A binder at this site has to satisfy two kinds of chemistry at once. The target, a DUF4224 domain-containing protein from Herbaspirillum, presents negatively charged glutamates on one helix and nonpolar side chains on the helices nearby. Carboxylates are costly to take out of water without hydrogen bonds in return, whereas nonpolar groups pay off when closely covered.

The target sequence is MFLNDEELFELTGKQRASSQQKALNQMGITFRVRADGKTLVLKETIHQLFSEKPPSTPKREFKMNLEKAK

The starting binder, a 123-residue nanobody, is QVQLQESGGGLVQAGGSLRLSCTASGRTDSLNPMGWFRQAPGKEREFVATVSRSGGSTDYADSVKGRFTISRDNAKNTVYLQMNSLKPEDTAVYYCAALEIDLSRGPTFSHYWGQGTQVTVSS

Here is the predicted structure of the unmutated complex.
């Protein structure tokens, strides 16, 4: 399912949703934003990071792409 | 630079138990999460279990839930996988893995893998 608040803090080093989203964008980690602004990251996305190439540039789009649905 | 070394693999009869250990050396204070993957002959590597740096958050593949327990001892830089009720289908090379977030140069990540330890479950 989704990461809880503790897991999101451990992943991003941030507690505020906007700061979490900025960090996730720069890491190239797929996320969604819930209607109330909460950051959502699937646990399966974290498992996939072990096999993914890290991003070569820190710049990322501010909003999440739909590539996580593949 | 991080190095991961697995131990504890071996041959065991079905229904038996093994405990794997993975010791991290080098810059270990940023490793989060750590975990185990496995690869059977002719198959792709698959996720087994992960554990957060605090040890409070764990995740398991459905195929091992209730039989395997992951834990972490940060004082020893070691992650354990307790494998109970082993089945022949659990036969694989088990790899320790870790993610590292490098916040000092911006939010990036690295991944590290151990060399693997063989687990063989005979019927």
């Amino acid at each position: 399912m989704f990461l809880n608040d503790e897991e999101l803090f451990e992943l991003t080093g941030k507690q505020r949703a906007s700061s979490q989203q900025k960090a996730l964008n720069q890491m190239g980690i797929t996320f969604r934003v819930r209607a109330d602004g909460k950051t959502l990251v699937l646990k399966e996305t974290i498992h996939q990071l072990f096999s993914e190439k890290p991003p070569s540039t820190p710049k990322r789009e501010f909003k999440m792409n739909l590539e996580k649905a593949k | 630079q991080v190095q991961l070394q697995e131990s504890g693999g071996g041959l065991v009869q079905a229904g038996g138990s093994l405990r794997l250990s993975c010791t991290a050396s080098g810059r270990t204070d940023s490793l989060n999460p750590m975990g185990w993957f496995r690869q059977a002959p002719g198959k792709e590597r698959e996720f087994v279990a992960t554990v957060s740096r605090s040890g409070g958050s764990t995740d398991y593949a459905d195929s091992v839930k209730g039989r395997f327990t992951i834990s972490r001892d940060n004082a020893k830089n070691t992650v354990y996988l307790q494998m109970n009720s082993l089945k022949p289908e659990d036969t694989a090379v088990y790899y320790c893995a870790a993610l590292e977030i490098d916040l000092s140069r911006g939010p990036t990540f690295s991944h590290y893998w151990g060399q693997g330890t063989q687990v063989t479950v005979s019927s």

Residues are numbered sequentially along each chain, not by an antibody scheme. All structures and binding effects here are model predictions, and experiments could show otherwise. Each variant is built on the running best and compared with it.

The first variant changes serine 54 to proline in CDR2 and isoleucine 101 to leucine in CDR3. As a result, predicted affinity decreases. In the starting binder, Ser54 hydrogen-bonds to target Glu6 and Glu10, and Ile101 rests against target Met27. Proline has neither a hydroxyl nor a backbone NH to offer a carboxylate, which may matter, but the variant cannot be placed reliably and the two effects cannot be separated.

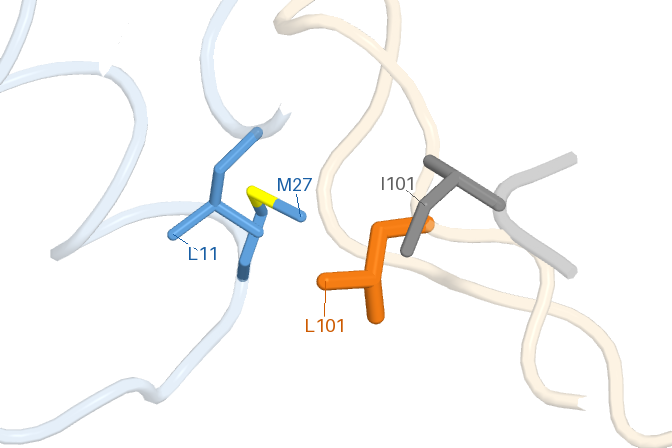
Isoleucine 101 to leucine is shown near target Leu11 and Met27, with the old side chain gray, the new one orange and target residues blue. These views use one predicted model apiece and draw its polar contacts as dashes; some don't hold up in repeat predictions, and the text doesn't count them.

Changing histidine 111 to serine in CDR3 is predicted to improve binding. His111 hydrogen-bonds to the target backbone at Leu49, Phe50 and Glu52, whereas serine bonds only to that of Phe50 and nestles against the same residue. Binder Leu103 also reaches target Thr12, while binder Ile101 leaves target Met27. The smaller side chain may let the loop settle differently, and Ser111 is carried forward.

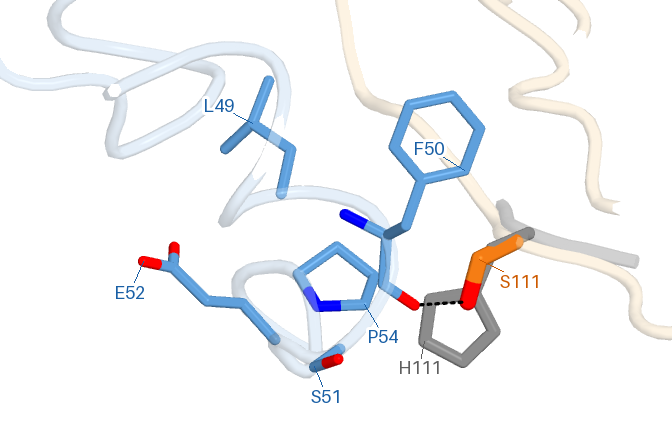
Histidine 111 to serine is shown with target Leu49, Phe50 and Glu52.

Serine 57 to phenylalanine in CDR2 is an affinity-reducing substitution in the model. The ring touches target Leu3, Glu7 and Lys43 but gives up serine's hydrogen bond to Glu7. A bulky nonpolar group may be a poor neighbor for these charges, and Ser57 stays.

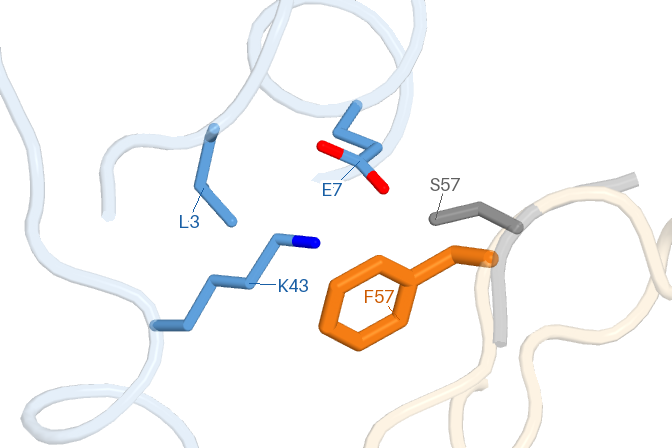
Serine 57 to phenylalanine is shown with target Leu3, Glu7 and Lys43.

When CDR3 takes the substitution leucine 99 to aspartate, predicted affinity falls sharply. Leu99 lies against target Leu49 and Phe50, and with aspartate no dependable binding arrangement emerges. The likely cost is putting a charge against a nonpolar patch. Leucine is retained.

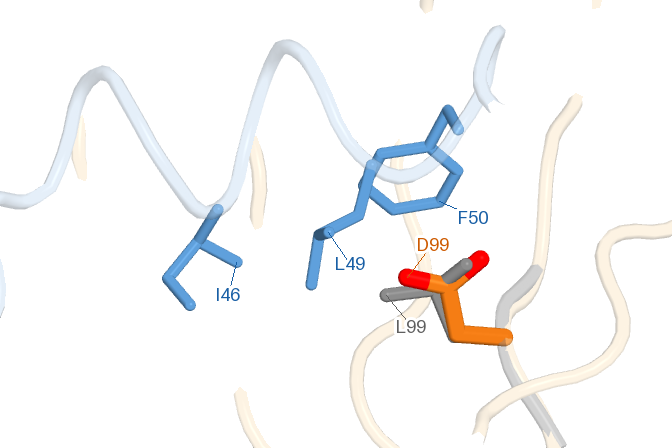
Leucine 99 to aspartate is overlaid on the earlier pose, beside target Ile46, Leu49 and Phe50.

Relative to the running best, threonine 108 to asparagine with phenylalanine 109 to serine reduces computed binding. In CDR3, Thr108 only grazes the target, while Phe109 covers target Met27, Leu49 and Pro54. Losing the ring is a plausible cause, although it is not tested alone and the variant's placement is uncertain. Neither substitution is kept.

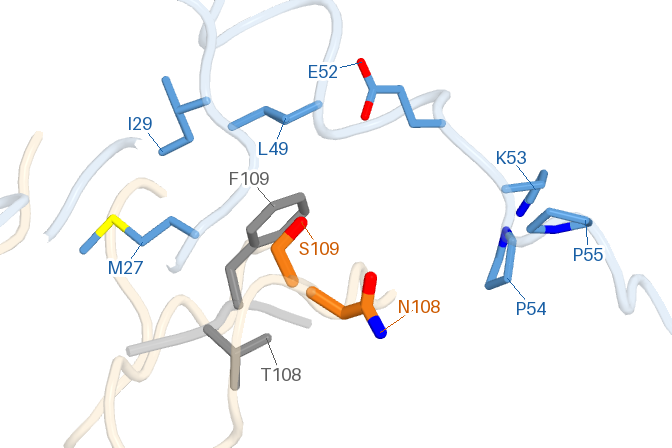
Threonine 108 to asparagine and phenylalanine 109 to serine are shown with target Met27, Leu49 and Pro54.

For the modelled complex, serine 52 to tyrosine in CDR2 is an affinity-enhancing change. Serine hardly reaches target Glu10, but tyrosine lies along both Glu7 and Glu10. New hydrogen bonds join the backbone of binder Arg53 to target Glu10, and binder Ser54 to target Glu6. The ring seems to help seat the loop on the acidic helix, and it joins the running best.

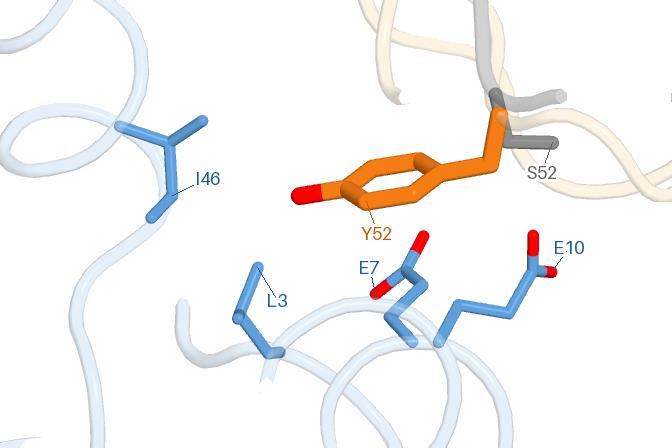
Serine 52 to tyrosine is shown with target Leu3, Glu7, Glu10 and Ile46.

As a result of changing tyrosine 52 to leucine, expected affinity drops steeply. Leucine still touches target Glu7 and Glu10, but binder Asn32 and Arg53 lose their hydrogen bonds to Glu10, and binder Ser54 loses its bond to target Glu6. New contacts from binder Ile101 and Leu103 to target Met27 do not compensate. Tyrosine stays, its flat ring apparently supporting the surrounding bonds as a branched chain cannot.

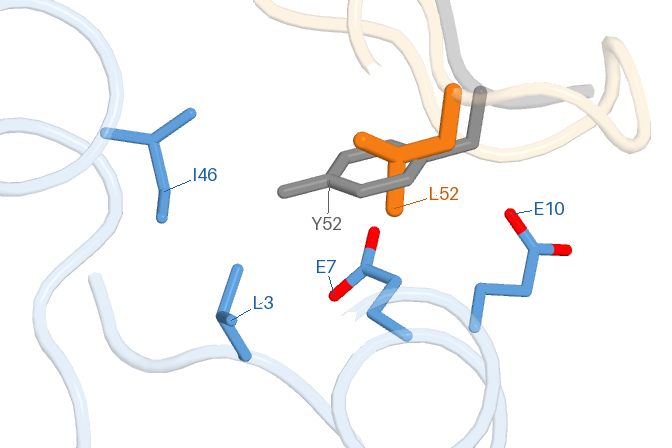
Tyrosine 52 to leucine is shown with target Leu3, Glu7, Glu10 and Ile46.

What glycine 55 to tyrosine does to predicted binding is improve it. This CDR2 glycine has no lasting contact, whereas tyrosine leans on target Glu6 and Glu10 and bonds to Glu10 through its backbone. The added coverage appears to outweigh the loss of side-chain hydrogen bonds from binder Ser54 to those glutamates and from binder Ser57 to target Glu7. Tyr55 is adopted.

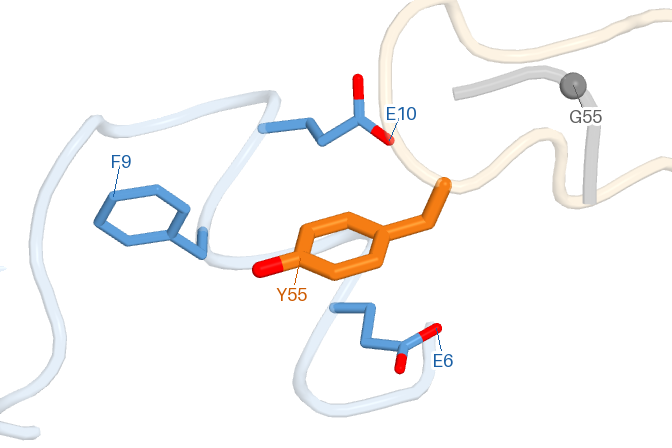
Glycine 55 to tyrosine is shown with target Glu6, Phe9 and Glu10, with the old binder overlaid on the new pose.

Tyrosine 52 to asparagine is computed to be an affinity-reducing change. Asparagine hydrogen-bonds to target Glu10 in place of the ring's packing, and binder Ser54, Ser57 and Gly106 gain bonds to target Glu10, Glu7 and Gln26, respectively. However, the binder backbone at Arg53, Ser54 and Tyr55 lets go of Glu10. That backbone grip seems worth more than its replacements, and Tyr52 remains.

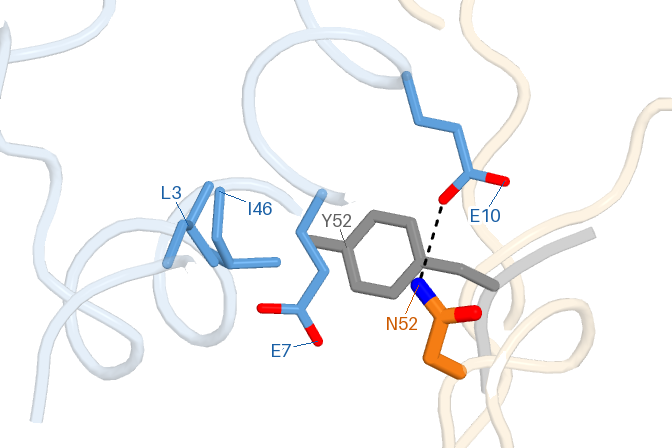
Tyrosine 52 to asparagine is shown with target Leu3, Glu7, Glu10 and Ile46.

The next variant combines asparagine 32 to aspartate in CDR1, tyrosine 52 to serine in CDR2 and proline 107 to tyrosine in CDR3. Predicted affinity decreases greatly. Asp32 puts a negative charge beside target Glu10, where asparagine makes a hydrogen bond. Ser52 bonds to that glutamate, but the ring's packing and the backbone bond from binder Tyr55 disappear. Of proline's target partners, Ala23, Gln26 and Met27, Tyr107 keeps only Gln26. Charge repulsion is one of several plausible causes, and the set is discarded.

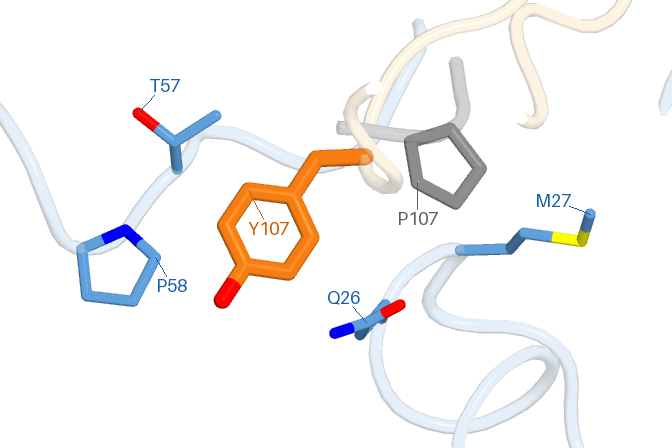
Proline 107 to tyrosine is shown near target Gln26 and Met27, with the old binder overlaid on the new pose.

Together, serine 57 to arginine, leucine 99 to glycine and isoleucine 101 to phenylalanine greatly reduce modelled binding. In the running best, Ser57 meets target Glu7, Leu99 meets target Leu49 and Phe50, and Ile101 meets target Leu11. The variant yields no trustworthy complex to compare. Stripping away Leu99 could leave a nonpolar gap, though the other substitutions may contribute, and none is kept.

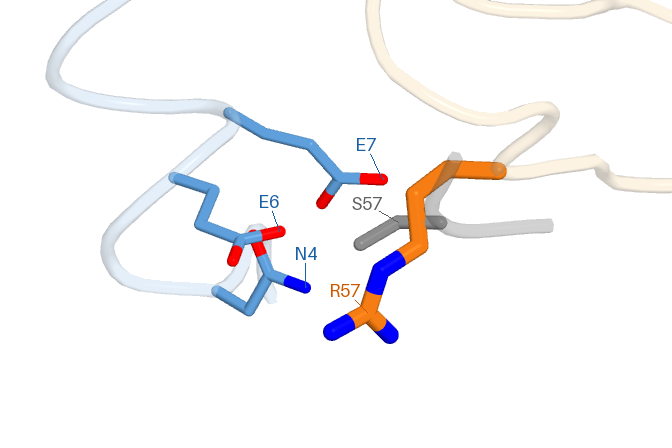
Serine 57 to arginine is shown with target Asn4, Glu6 and Glu7.

Threonine 50 to leucine with serine 54 to arginine, both in CDR2, is predicted to be affinity-enhancing. Arg54 keeps the backbone bond to target Glu10 and adds packing against target Phe9 and Glu10, while binder Ser57 regains its bond to target Glu7. Leu50 only brushes target Ile46, His47 and Phe50, whereas threonine sits against Phe50. A long, positive side chain should suit the acidic helix, but the gain belongs to the pair, and both go forward.

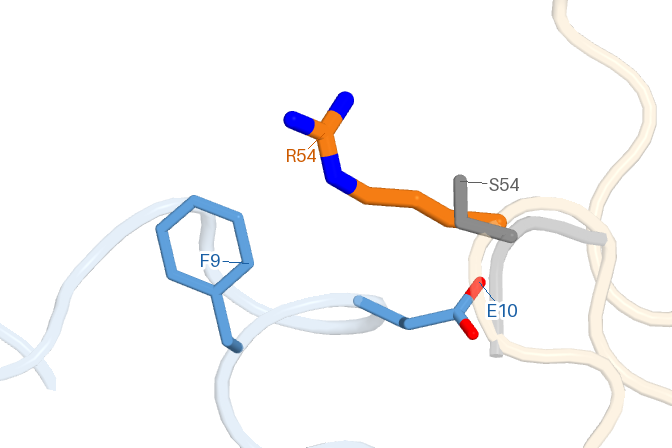
Serine 54 to arginine is shown with target Phe9 and Glu10.

On changing tyrosine 55 to arginine, computed affinity decreases. Arginine preserves the contact with target Glu6 and the backbone bond to target Glu10, but no longer lies against Glu10. Coverage by the ring seems to matter more here than complementary charge, and Tyr55 stays.

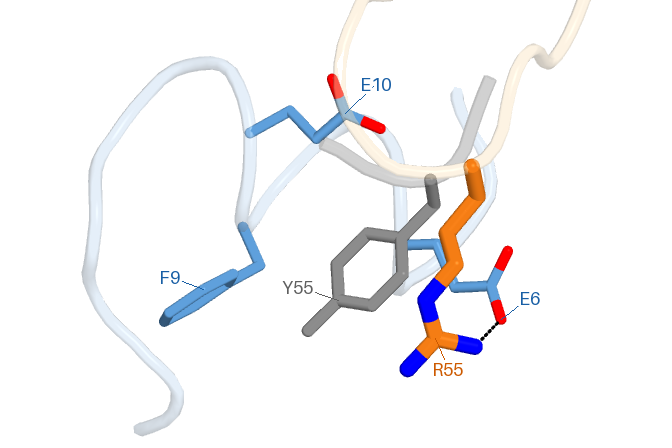
Tyrosine 55 to arginine is shown with target Glu6, Phe9 and Glu10.

A CDR3 variant changes threonine 108 to serine, phenylalanine 109 to tyrosine and tyrosine 112 to tryptophan. Its predicted effect is to improve binding. Tyr109 keeps target Leu49 and Pro54 as partners and exchanges target Glu52 for Met27 and Ile29. Before and after, binder residue 108 merely skims target Met27, and residue 112 makes no persistent contact. Fuller nonpolar packing at 109 is a reasonable explanation, though not an isolated one. All three enter the running best.

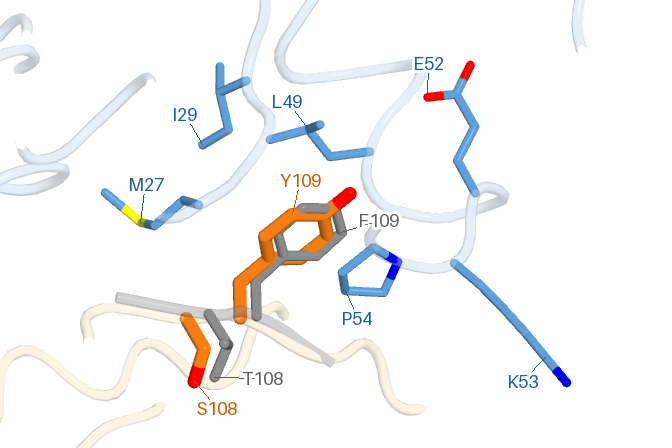
Phenylalanine 109 to tyrosine and threonine 108 to serine are shown with target Met27, Ile29, Leu49 and Pro54.

Serine 57 to glycine is about affinity-neutral in the model. The hydrogen bond and most of the contact with target Glu7 vanish, and binder Arg54 leaves target Phe9. These interactions appear dispensable, which suggests that phenylalanine at 57 suffers more from its bulk than from the missing bond. The running best keeps serine.

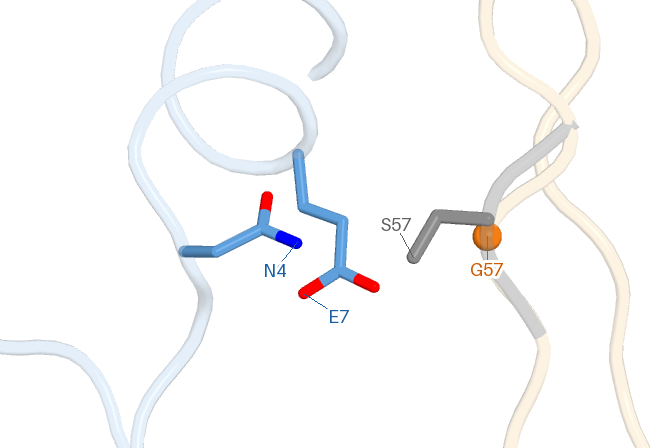
Serine 57 to glycine is shown with target Asn4 and Glu7.

As a result of tyrosine 52 to isoleucine and tyrosine 109 to aspartate, predicted affinity falls far below that of the running best. One lost ring lies on target Glu7 and Glu10, the other on target Met27, Ile29, Leu49 and Pro54. The new complex is too uncertain to read, but either a branched chain at 52 or a charge on that nonpolar surface could be costly. Both tyrosines stay.

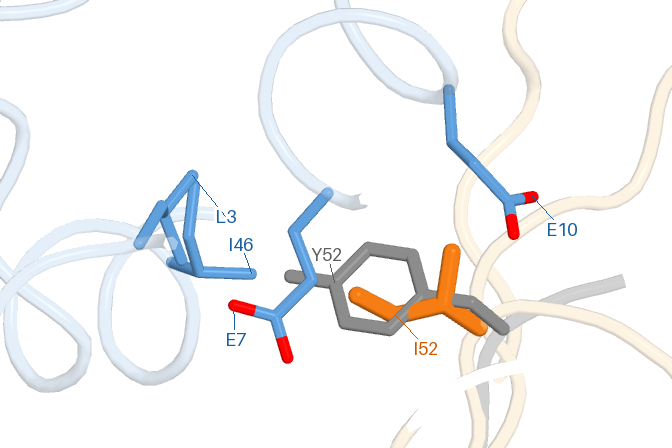
Tyrosine 52 to isoleucine is overlaid on the earlier pose, near target Glu7 and Glu10.

Leucine 99 to isoleucine does essentially nothing to expected binding. Both isomers contact target Leu49 and Phe50, so nonpolar bulk seems to count for more than exact branching. Leu99 is left in place.

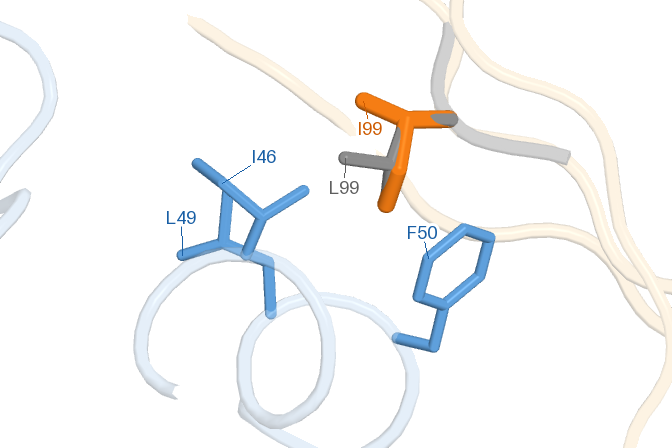
Leucine 99 to isoleucine is shown with target Ile46, Leu49 and Phe50.

For the modelled complex, proline 33 to glutamate in CDR1 is a strongly affinity-reducing change. Proline's contact with target Phe50 gives way to a carboxylate near target Glu10. Binder Asn32 and Tyr55 lose their hydrogen bonds to Glu10, and binder Arg54 parts from target Phe9. Repulsion probably compounds the lost packing, and Pro33 is retained.

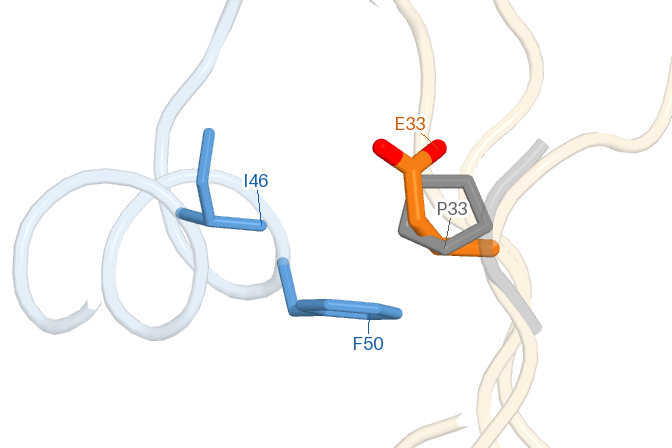
Proline 33 to glutamate is shown with target Ile46 and Phe50.

With the binder substitution leucine 50 to isoleucine, predicted affinity roughly holds. Isoleucine rests against target Phe50, where leucine lightly touches target Ile46, His47 and Phe50. The firmer contact brings no evident gain, for reasons the contacts do not reveal, and Leu50 stays.

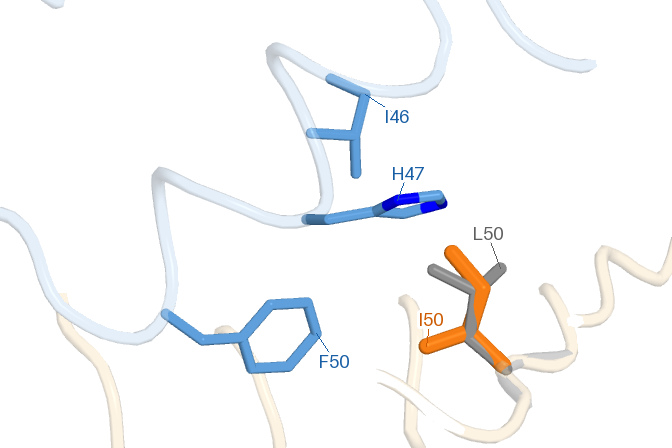
Leucine 50 to isoleucine is shown with target Ile46, His47 and Phe50, with the old binder overlaid on the new pose.

The best design overall is predicted to bind far better than the start. It carries the new residues Leu50, Tyr52, Arg54, Tyr55, Ser108, Tyr109, Ser111 and Trp112, and its sequence is QVQLQESGGGLVQAGGSLRLSCTASGRTDSLNPMGWFRQAPGKEREFVALVYRRYGSTDYADSVKGRFTISRDNAKNTVYLQMNSLKPEDTAVYYCAALEIDLSRGPSYSSWWGQGTQVTVSS

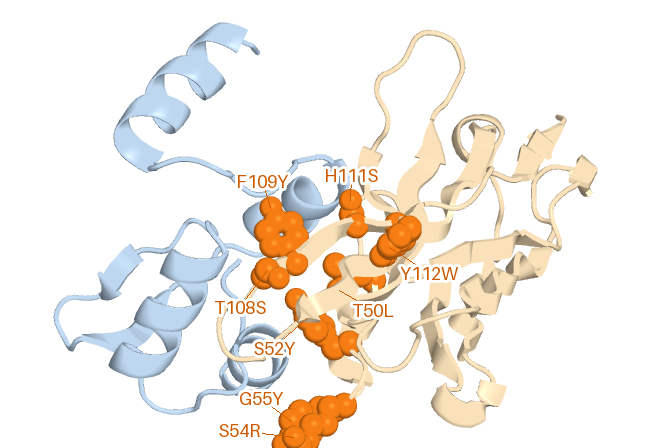
The whole final complex is shown with the target pale blue, the binder pale orange and the side chains that differ from the start as orange spheres.

On the target's acidic helix, the predictions favor a binder that surrounds Glu10 with hydrogen bonds, supplied by binder Asn32 and the backbone of residues 53 to 55, and lays tyrosines 52 and 55 along the glutamates. Arginine at binder position 54 is favored in combination with leucine at 50, where isoleucine does about as well. Position 57 does best when small.

On the nonpolar side, the predictions favor enclosing target Phe50 with binder Pro33, Ala97, a leucine or isoleucine at 99, and framework residues Phe37 and Trp113, with serine preferred to histidine at 111. An aromatic ring at binder position 109 covers the patch around target Met27 and Leu49. The things to avoid are carboxylates near target Glu10 or against the nonpolar surface, a bulky ring at binder position 57, and trading a well-seated tyrosine for a side chain that offers only a hydrogen bond or an opposite charge.